# Nanobody variants against ribosomal protein bL17

Target, large ribosomal subunit protein bL17 from Mycoplasmatota: MANPKQLFRRNSEWWNHVERSLVTDVIIHSEITTTLERAKRIKSKIDKMIALGKINTLSSRRQAIKYLINKPSKDPKKDAVQYLFSVVAPKYKDRNGGYTRIIKVANRKGDNAKMAIIQLV

Starting nanobody: EVKLVESGGGLVQPGGSLRLSCAASGRTSSIHVMGWYRQTPGKQRDLVAGIFSYGSTFYGDSVKGRFTISRDNTKNTVYLQMNSLKPEDTAVYYCAASLLDSERLLDPDYWGQGTQVTVSS

Co-folded model of the target and the binder:
Amino acid sequence: MANPKQLFRRNSEWWNHVERSLVTDVIIHSEITTTLERAKRIKSKIDKMIALGKINTLSSRRQAIKYLINKPSKDPKKDAVQYLFSVVAPKYKDRNGGYTRIIKVANRKGDNAKMAIIQLV
Amino acid sequence: EVKLVESGGGLVQPGGSLRLSCAASGRTSSIHVMGWYRQTPGKQRDLVAGIFSYGSTFYGDSVKGRFTISRDNTKNTVYLQMNSLKPEDTAVYYCAASLLDSERLLDPDYWGQGTQVTVSS
């Protein structure tokens, strides 16, 4: 039997779905507060999604559709993918990478977790 | 803290159906996603299904098309409808949940005690 820390077959499957949800939230809300470790893990995925939005081809849209969660954005007329391609990515047409920053904040009181804000620049 | 209590397990013949329930109590407003894992002796737990607080669902490959996850927000309860059950579905089924501000990287934050599902003639 595996070590207790490895009780889950495909622990990455649960994380993959959570990751997609967190990345989607940053795209539609411009930032989230989460743990530092989660912020580090999703940063490159957010940058990738924005890069797809800047490319703005049928192929790049299909990739974003596969990854982002289908949920409404802050704009009632747009879902997350529509918001990425029409609102978020155009803001960065003159920027080559580095679309997010991580800001360390106070540790969470109950469990002393290292917390961070990850936001669009 | 969140407490998860499963119910609905039991013995069923191949081809039959069962409906599992998972009631959440405690700090339930912070729940981001709830779902189900299952475990057979000598194996790691496998993802079965999950549902986000905003309604989106996901499934493990082995149960896709046969199982349906749903939720009743008014009761903080998640259901797993299991149809067309096979002997291979025999396992202990665990409810799992993650908080929106979870510190865990890959794993759910909370687990139920498990409920046995046995599919045999």
């Amino acid at each position: 039997m595996a070590n207790p820390k490895q009780l889950f077959r495909r622990n990455s499957e649960w994380w993959n779905h959570v990751e997609r949800s967190l990345v989607t939230d940053v795209i539609i809300h411009s930032e989230i507060t989460t743990t530092l470790e989660r912020a580090k893990r999703i940063k490159s995925k957010i940058d990738k999604m924005i890069a797809l939005g800047k490319i703005n081809t049928l192929s790049s849209r299909r990739q974003a559709i596969k990854y982002l969660i289908n949920k409404p954005s802050k704009d009632p007329k747009k879902d997350a993918v529509q918001y990425l391609f029409s609102v978020v990515a155009p803001k960065y047409k003159d920027r080559n990478g580095g679309y997010t920053r991580i800001i360390k904040v106070a540790n969470r009181k109950g469990d002393n977790a290292k917390m961070a804000i990850i936001q669009l620049v | 803290e969140v407490k998860l209590v499963e119910s609905g397990g039991g013995l069923v013949q191949p081809g039959g159906s069962l409906r599992l329930s998972c009631a959440a109590s405690g700090r339930t407003s912070s729940i981001h996603v709830m779902g189900w894992y299952r475990q057979t002796p000598g194996k790691q737990r496998d993802l079965v299904a999950g549902i986000f607080s905003y309604g989106s669902t996901f499934y493990g490959d082995s149960v896709k098309g046969r199982f349906t996850i749903s939720r009743d927000n008014t009761k903080n309860t998640v259901y797993l409808q299991m149809n067309s059950l096979k002997p291979e579905d025999t396992a202990v089924y665990y409810c799992a949940a993650s908080l929106l501000d979870s510190e865990r990287l890959l794993d759910p934050d909370y687990w139920g005690q498990g409920t046995q599902v046995t599919v045999s003639s």

The site was largely helical. The binder's CDR1, CDR2 and part of its framework met target W14, H17, V18 and S21, while CDR3 reached from target W14 and W15 across to a basic patch formed by R38, R41 and R108.

All structures here were predicted, and effects on binding were computed from them rather than measured. Residues are numbered sequentially along each chain, not by an antibody scheme. Each variant was compared with the parent sequence, meaning the best design up to that point.

1. Owing to F58A, the complex was predicted to weaken. In CDR2, F58 had rested against target H17. Alanine has no ring to lay against a histidine, which probably explains the loss, although the variant could not be placed reliably on the target. F58 was kept.

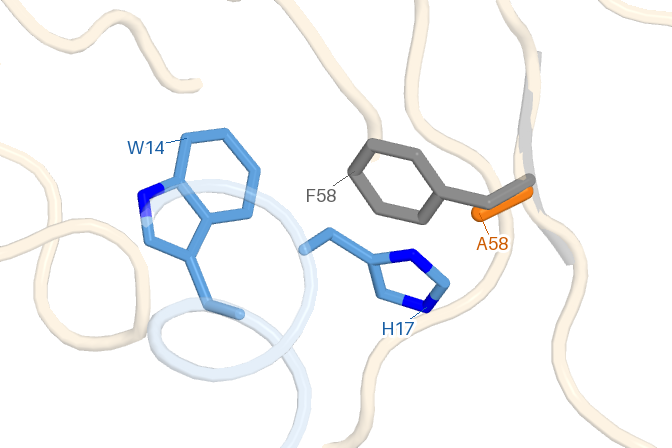
F58A overlaid on the parent's pose near target W14 and H17, with the old side chain gray, the new one orange and target residues blue. Only one of the repeated predictions is pictured each time, with dashes for its possible hydrogen bonds; a bond that most other predictions lack is treated as absent in the text.

2. F52R/Y54D/L105I made a likely poorer binder than the parent sequence and was dropped. Binder F52 had covered target H17, V18 and S21, binder Y54 had hydrogen-bonded to target S21, and binder L105 had lain against target E37, R38 and R41. Replacing two aromatic rings with charges may have spoiled the packing, but no dependable structure emerged to show it.

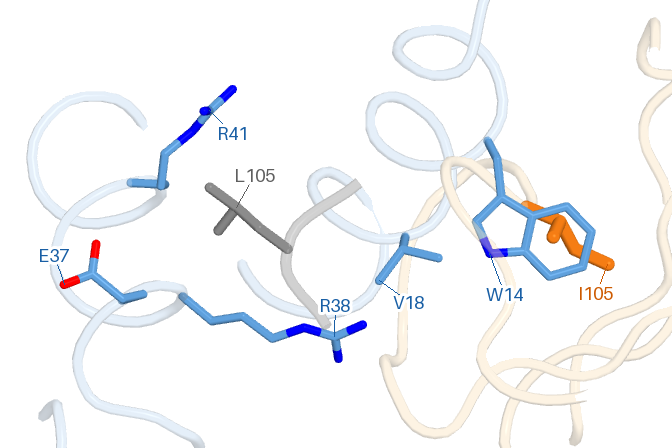
L105I overlaid on the parent's pose near target E37, R38 and R41.

3. Carrying S98F/L100E/S102Q, the modelled complex appeared less stable, so the parent sequence stayed. Binder S98 had hydrogen-bonded to target W14, whereas L100 and S102 had only grazed the target. Phenylalanine adds bulk and cannot make that bond, making it a plausible culprit, though the variant's binding mode was uncertain.

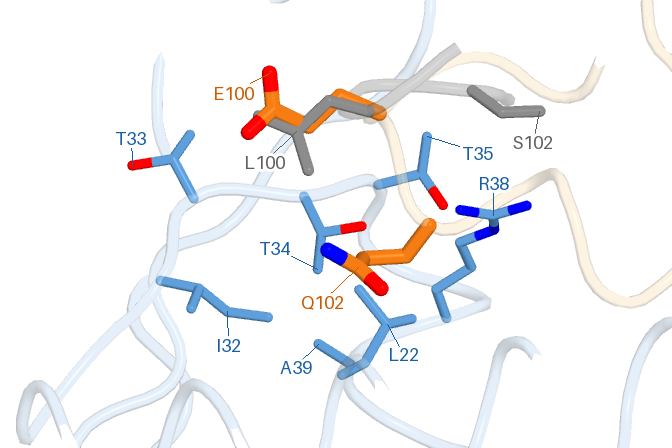
S102Q and L100E overlaid on the parent's pose near target L22, T34, T35 and R38.

4. Introduced into the parent sequence, E103T/L105A/P108I produced a predicted gain in binding. Threonine at binder position 103 removed a negative charge beside target D111, presumably easing repulsion. The smaller A105 retained packing only with target R41, and I108 took over proline's contact with target W14. Backbone hydrogen bonding to target R38 shifted from binder R104 to L99 and L100. All three mutations were carried forward.

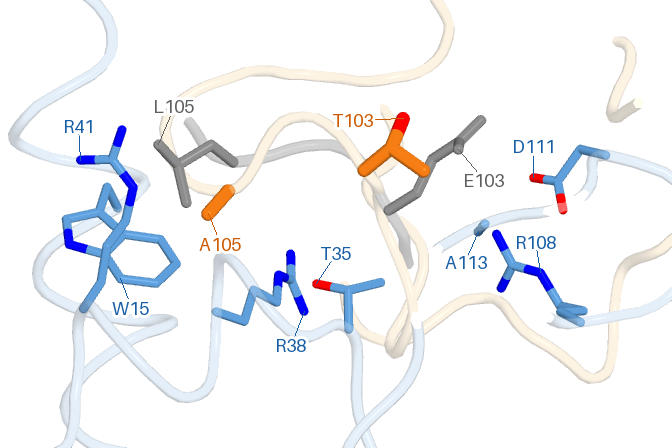
L105A and E103T with target R38, R41, D111 and A113.

5. A105L likely left complex formation unaffected. The restored leucine reached target E37 as well as R41, but binder L99 lost its backbone hydrogen bond to target R38, perhaps an even trade. This suggests that the previous gain owed more to E103T, P108I or both. The parent sequence kept A105.

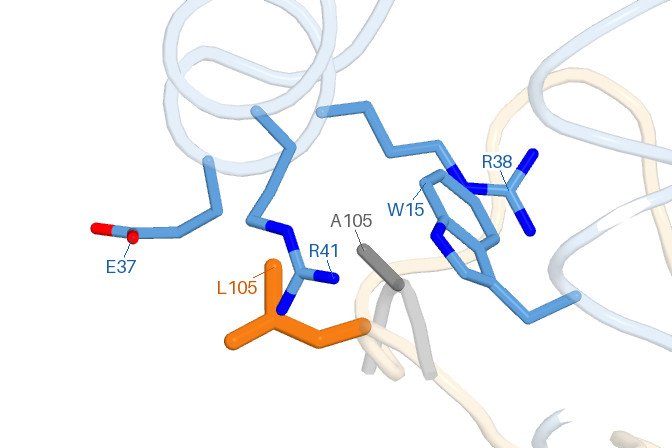
A105L with target W15, E37, R38 and R41.

6. I'd call F58E/S98G/D101T a heavy loser for predicted binding. It removed the ring that met target W14 and H17, the serine bonded to target W14, and the aspartate salt-bridged to target R108. Any of these could have mattered, and the new contacts were too uncertain to interpret. None of the mutations was kept.

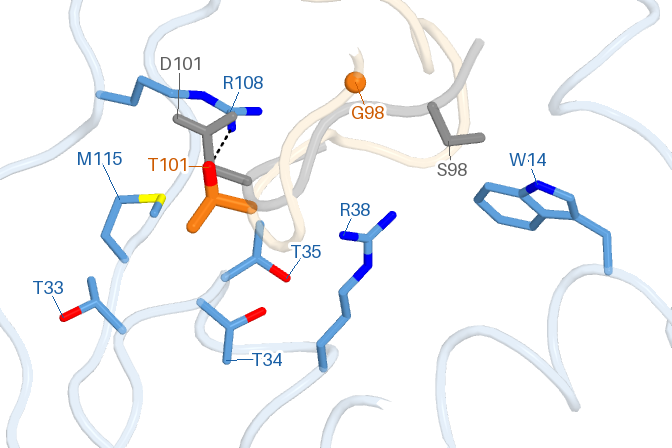
D101T and S98G with target W14, T34, R108 and M115.

7. With H32L/V33T/F58Y, the complex was predicted to weaken sharply, and the parent sequence stood. Leucine could not reproduce the hydrogen bond from binder H32 to target S21. The other mutations added hydroxyl groups to side chains that had contacted target W14, possibly disturbing a nonpolar fit. No trustworthy arrangement was available to check either idea.

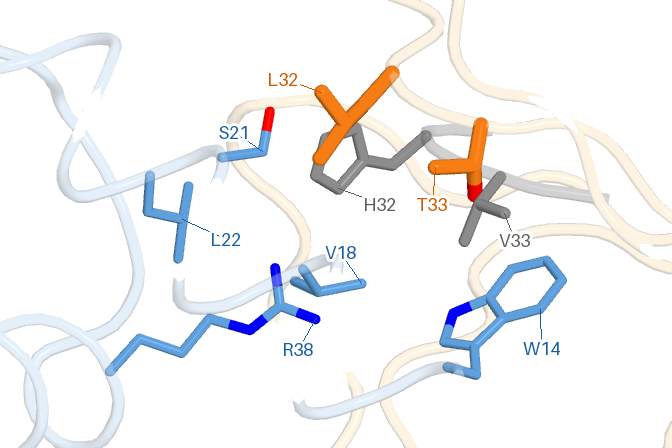
H32L and V33T with target W14, V18, S21 and L22.

8. H32Y/S98I/D107E gave a likely poorer binder than the parent sequence and was set aside. The original residues had hydrogen-bonded to target S21, W14 and N11, respectively, and where their replacements sat was unresolved. As in variant 3, a larger hydrophobic residue displaced binder S98, hinting that a small polar group suits that spot.

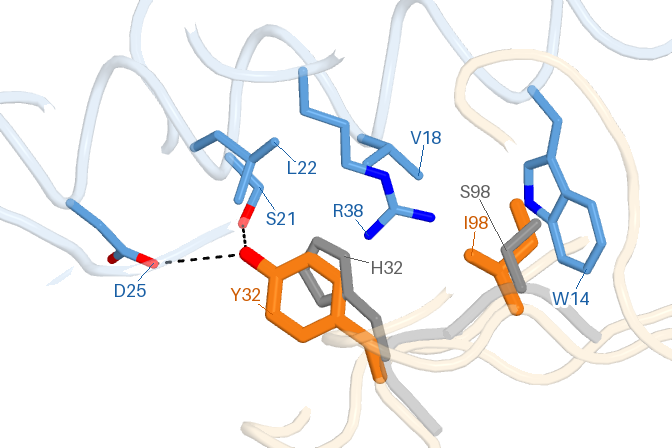
H32Y and S98I with target W14, S21, L22 and D25.

9. Carrying A97W, the modelled complex appeared far less stable. Binder A97, at the base of CDR3, had only brushed target W14, so lost contacts do not explain the result. Tryptophan may have crowded the nanobody's own structure, but its position could not be established. Alanine stayed.

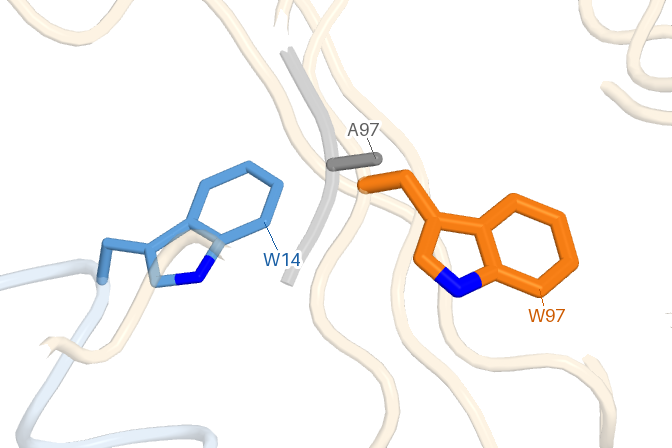
A97W with target W14.

10. Introduced into the parent sequence, R27Y/L100E/I108L produced a large loss in predicted binding and was discarded. Removing binder R27 might have eased repulsion from target R108. However, L100E put a charge on a residue whose backbone had bonded to target R38, and I108L reshaped a side chain touching target W14. Without a credible model of the complex, the cause remained open.

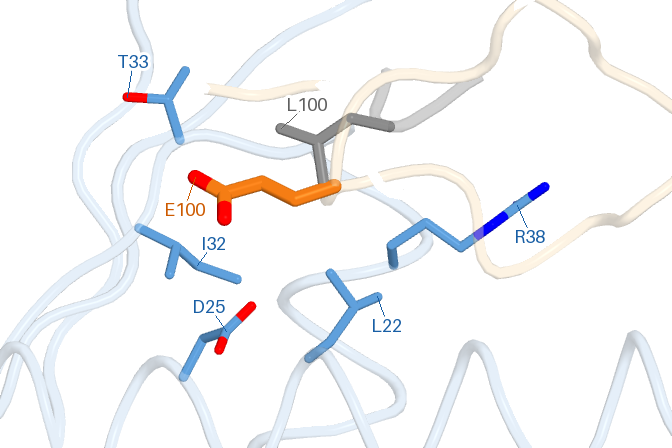
L100E with target L22, D25, I32 and R38.

11. H32Y/T103P/A105L likely favored complex formation, and by a wide margin. Binder Y32 preserved the contacts with target S21 and L22, while its longer reach added packing against V18 and a hydrogen bond to D25. Binder L105 nestled against target W15, R38 and R41, and binder D101 gained contact with target M115. P103 hardly met the target but may have stiffened CDR3. Since H32Y had appeared in a losing variant and A105L alone had been neutral, credit belongs to the combination, which became the parent sequence.

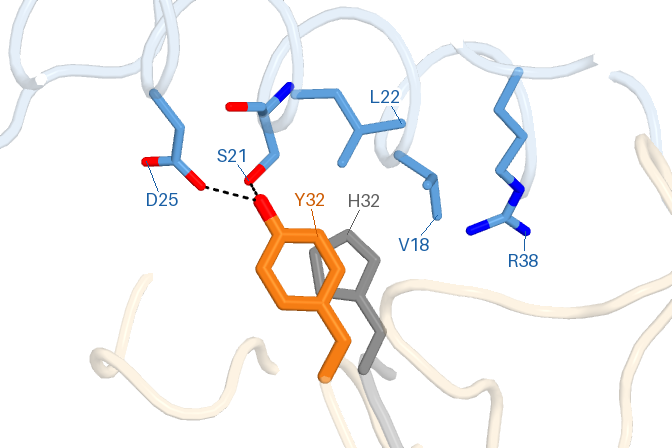
H32Y with target V18, S21, L22 and D25.

12. I'd call F58D a major setback for predicted binding. The phenyl ring had spanned target W14 and H17. Aspartate offers little surface for such packing and might also be repelled by nearby target E13, although the variant's placement was unreliable. F58 stayed again.

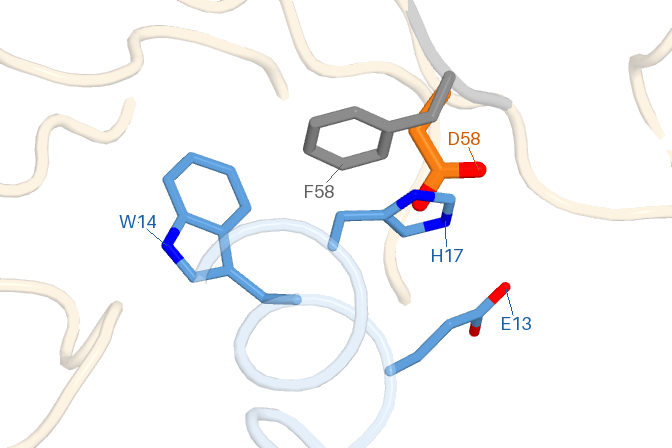
F58D overlaid on the parent's pose near target E13, W14 and H17.

13. Owing to V33G/F58L/P103T, the complex was expected to weaken greatly. Binder G33 scarcely reached target W14, and binder L58 met target E13 and H17 but no longer W14. Binder T103 picked up target A113, while binder F52 exchanged its contact with target S21 for one with W14. That shift apparently could not make up for two lost partners of the tryptophan. The parent sequence was retained.

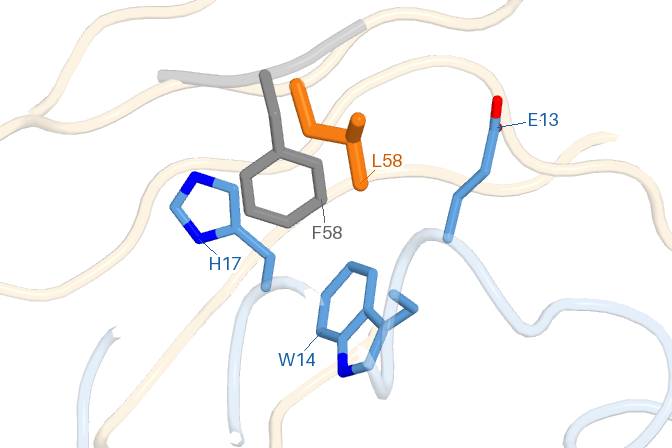
F58L with target E13, W14 and H17.

14. L106Y made a likely better binder than the parent sequence. Tyrosine kept leucine's packing against target F8 and W15 and its backbone hydrogen bond to N11, then added a hydrogen bond to target R41. A ring with a polar tip seems well suited to this border between aromatic and charged residues. Binder L100 also settled against target L22 and T34, and binder L105 gained a backbone hydrogen bond to target E37. The mutation was carried forward.

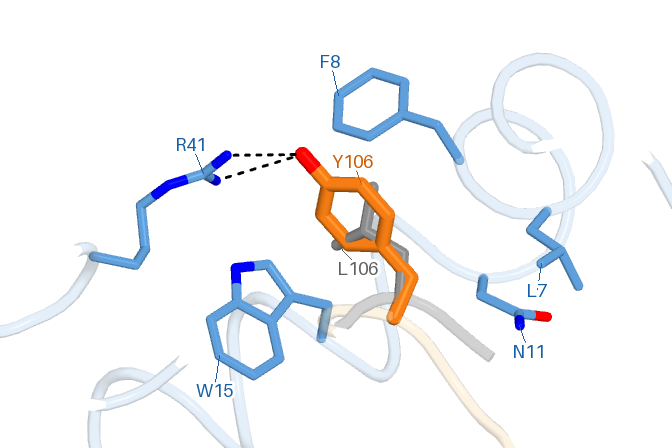
L106Y with target F8, N11, W15 and R41.

15. Carrying V33F/M34G/R104Y, the modelled complex appeared much less stable, and the variant was dropped. Binder V33 had fitted against target W14, where phenylalanine may be too large. Binder M34 had made little contact, but this position usually supports the nanobody core, which glycine could loosen. R104Y changed the residue lying against target M1. The predicted geometry was too uncertain to separate these effects.

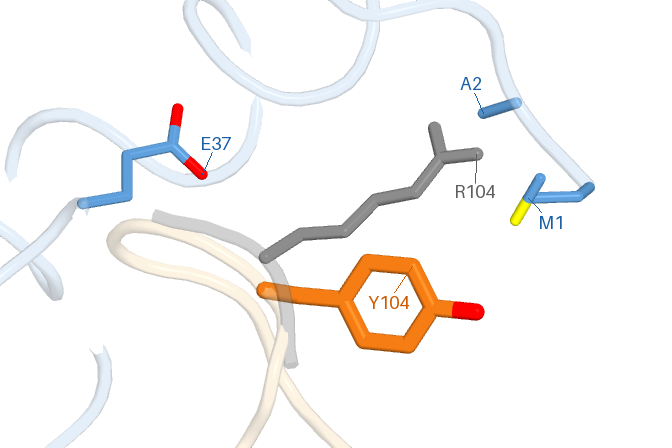
R104Y overlaid on the parent's pose near target M1, A2 and E37.

The best design overall was variant 14: EVKLVESGGGLVQPGGSLRLSCAASGRTSSIYVMGWYRQTPGKQRDLVAGIFSYGSTFYGDSVKGRFTISRDNTKNTVYLQMNSLKPEDTAVYYCAASLLDSPRLYDIDYWGQGTQVTVSS

It differed from the start by H32Y/E103P/L106Y/P108I and was predicted to bind far better, with a confidently modelled interface.

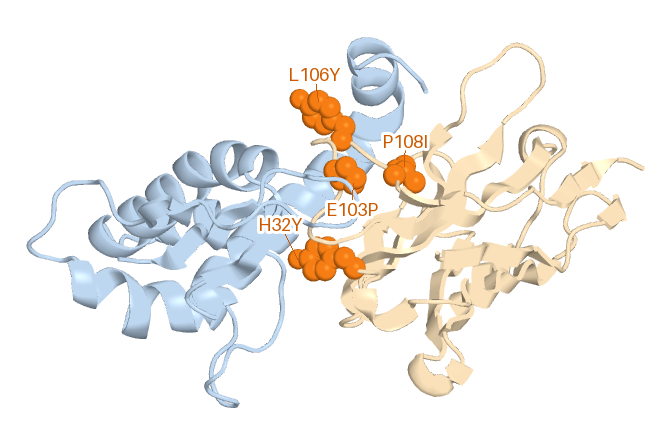
The final complex, with the target pale blue, the binder pale orange and side chains that differ from the start as orange spheres.

For this target, the predictions favor a binder that surrounds W14, using hydrophobic or aromatic side chains at binder positions 33, 37, 47, 58 and 108 and a small hydrogen-bonding serine at 98. Single mutations most clearly support binder F58, against target W14 and H17, and binder Y106, linking target F8 and W15 to R41.

Evidence from combined mutations is less direct. It favors binder Y32 beside target S21 and D25, aromatic residues at binder positions 52 and 54, binder D101 paired with target R108, and an uncharged binder residue 103 near target D111. Binder position 105 accepted either alanine or leucine. The predictions argue against a small or acidic residue at binder position 58 and tryptophan at 97, and more tentatively against replacing binder V33 or S98 or putting glutamate at 100.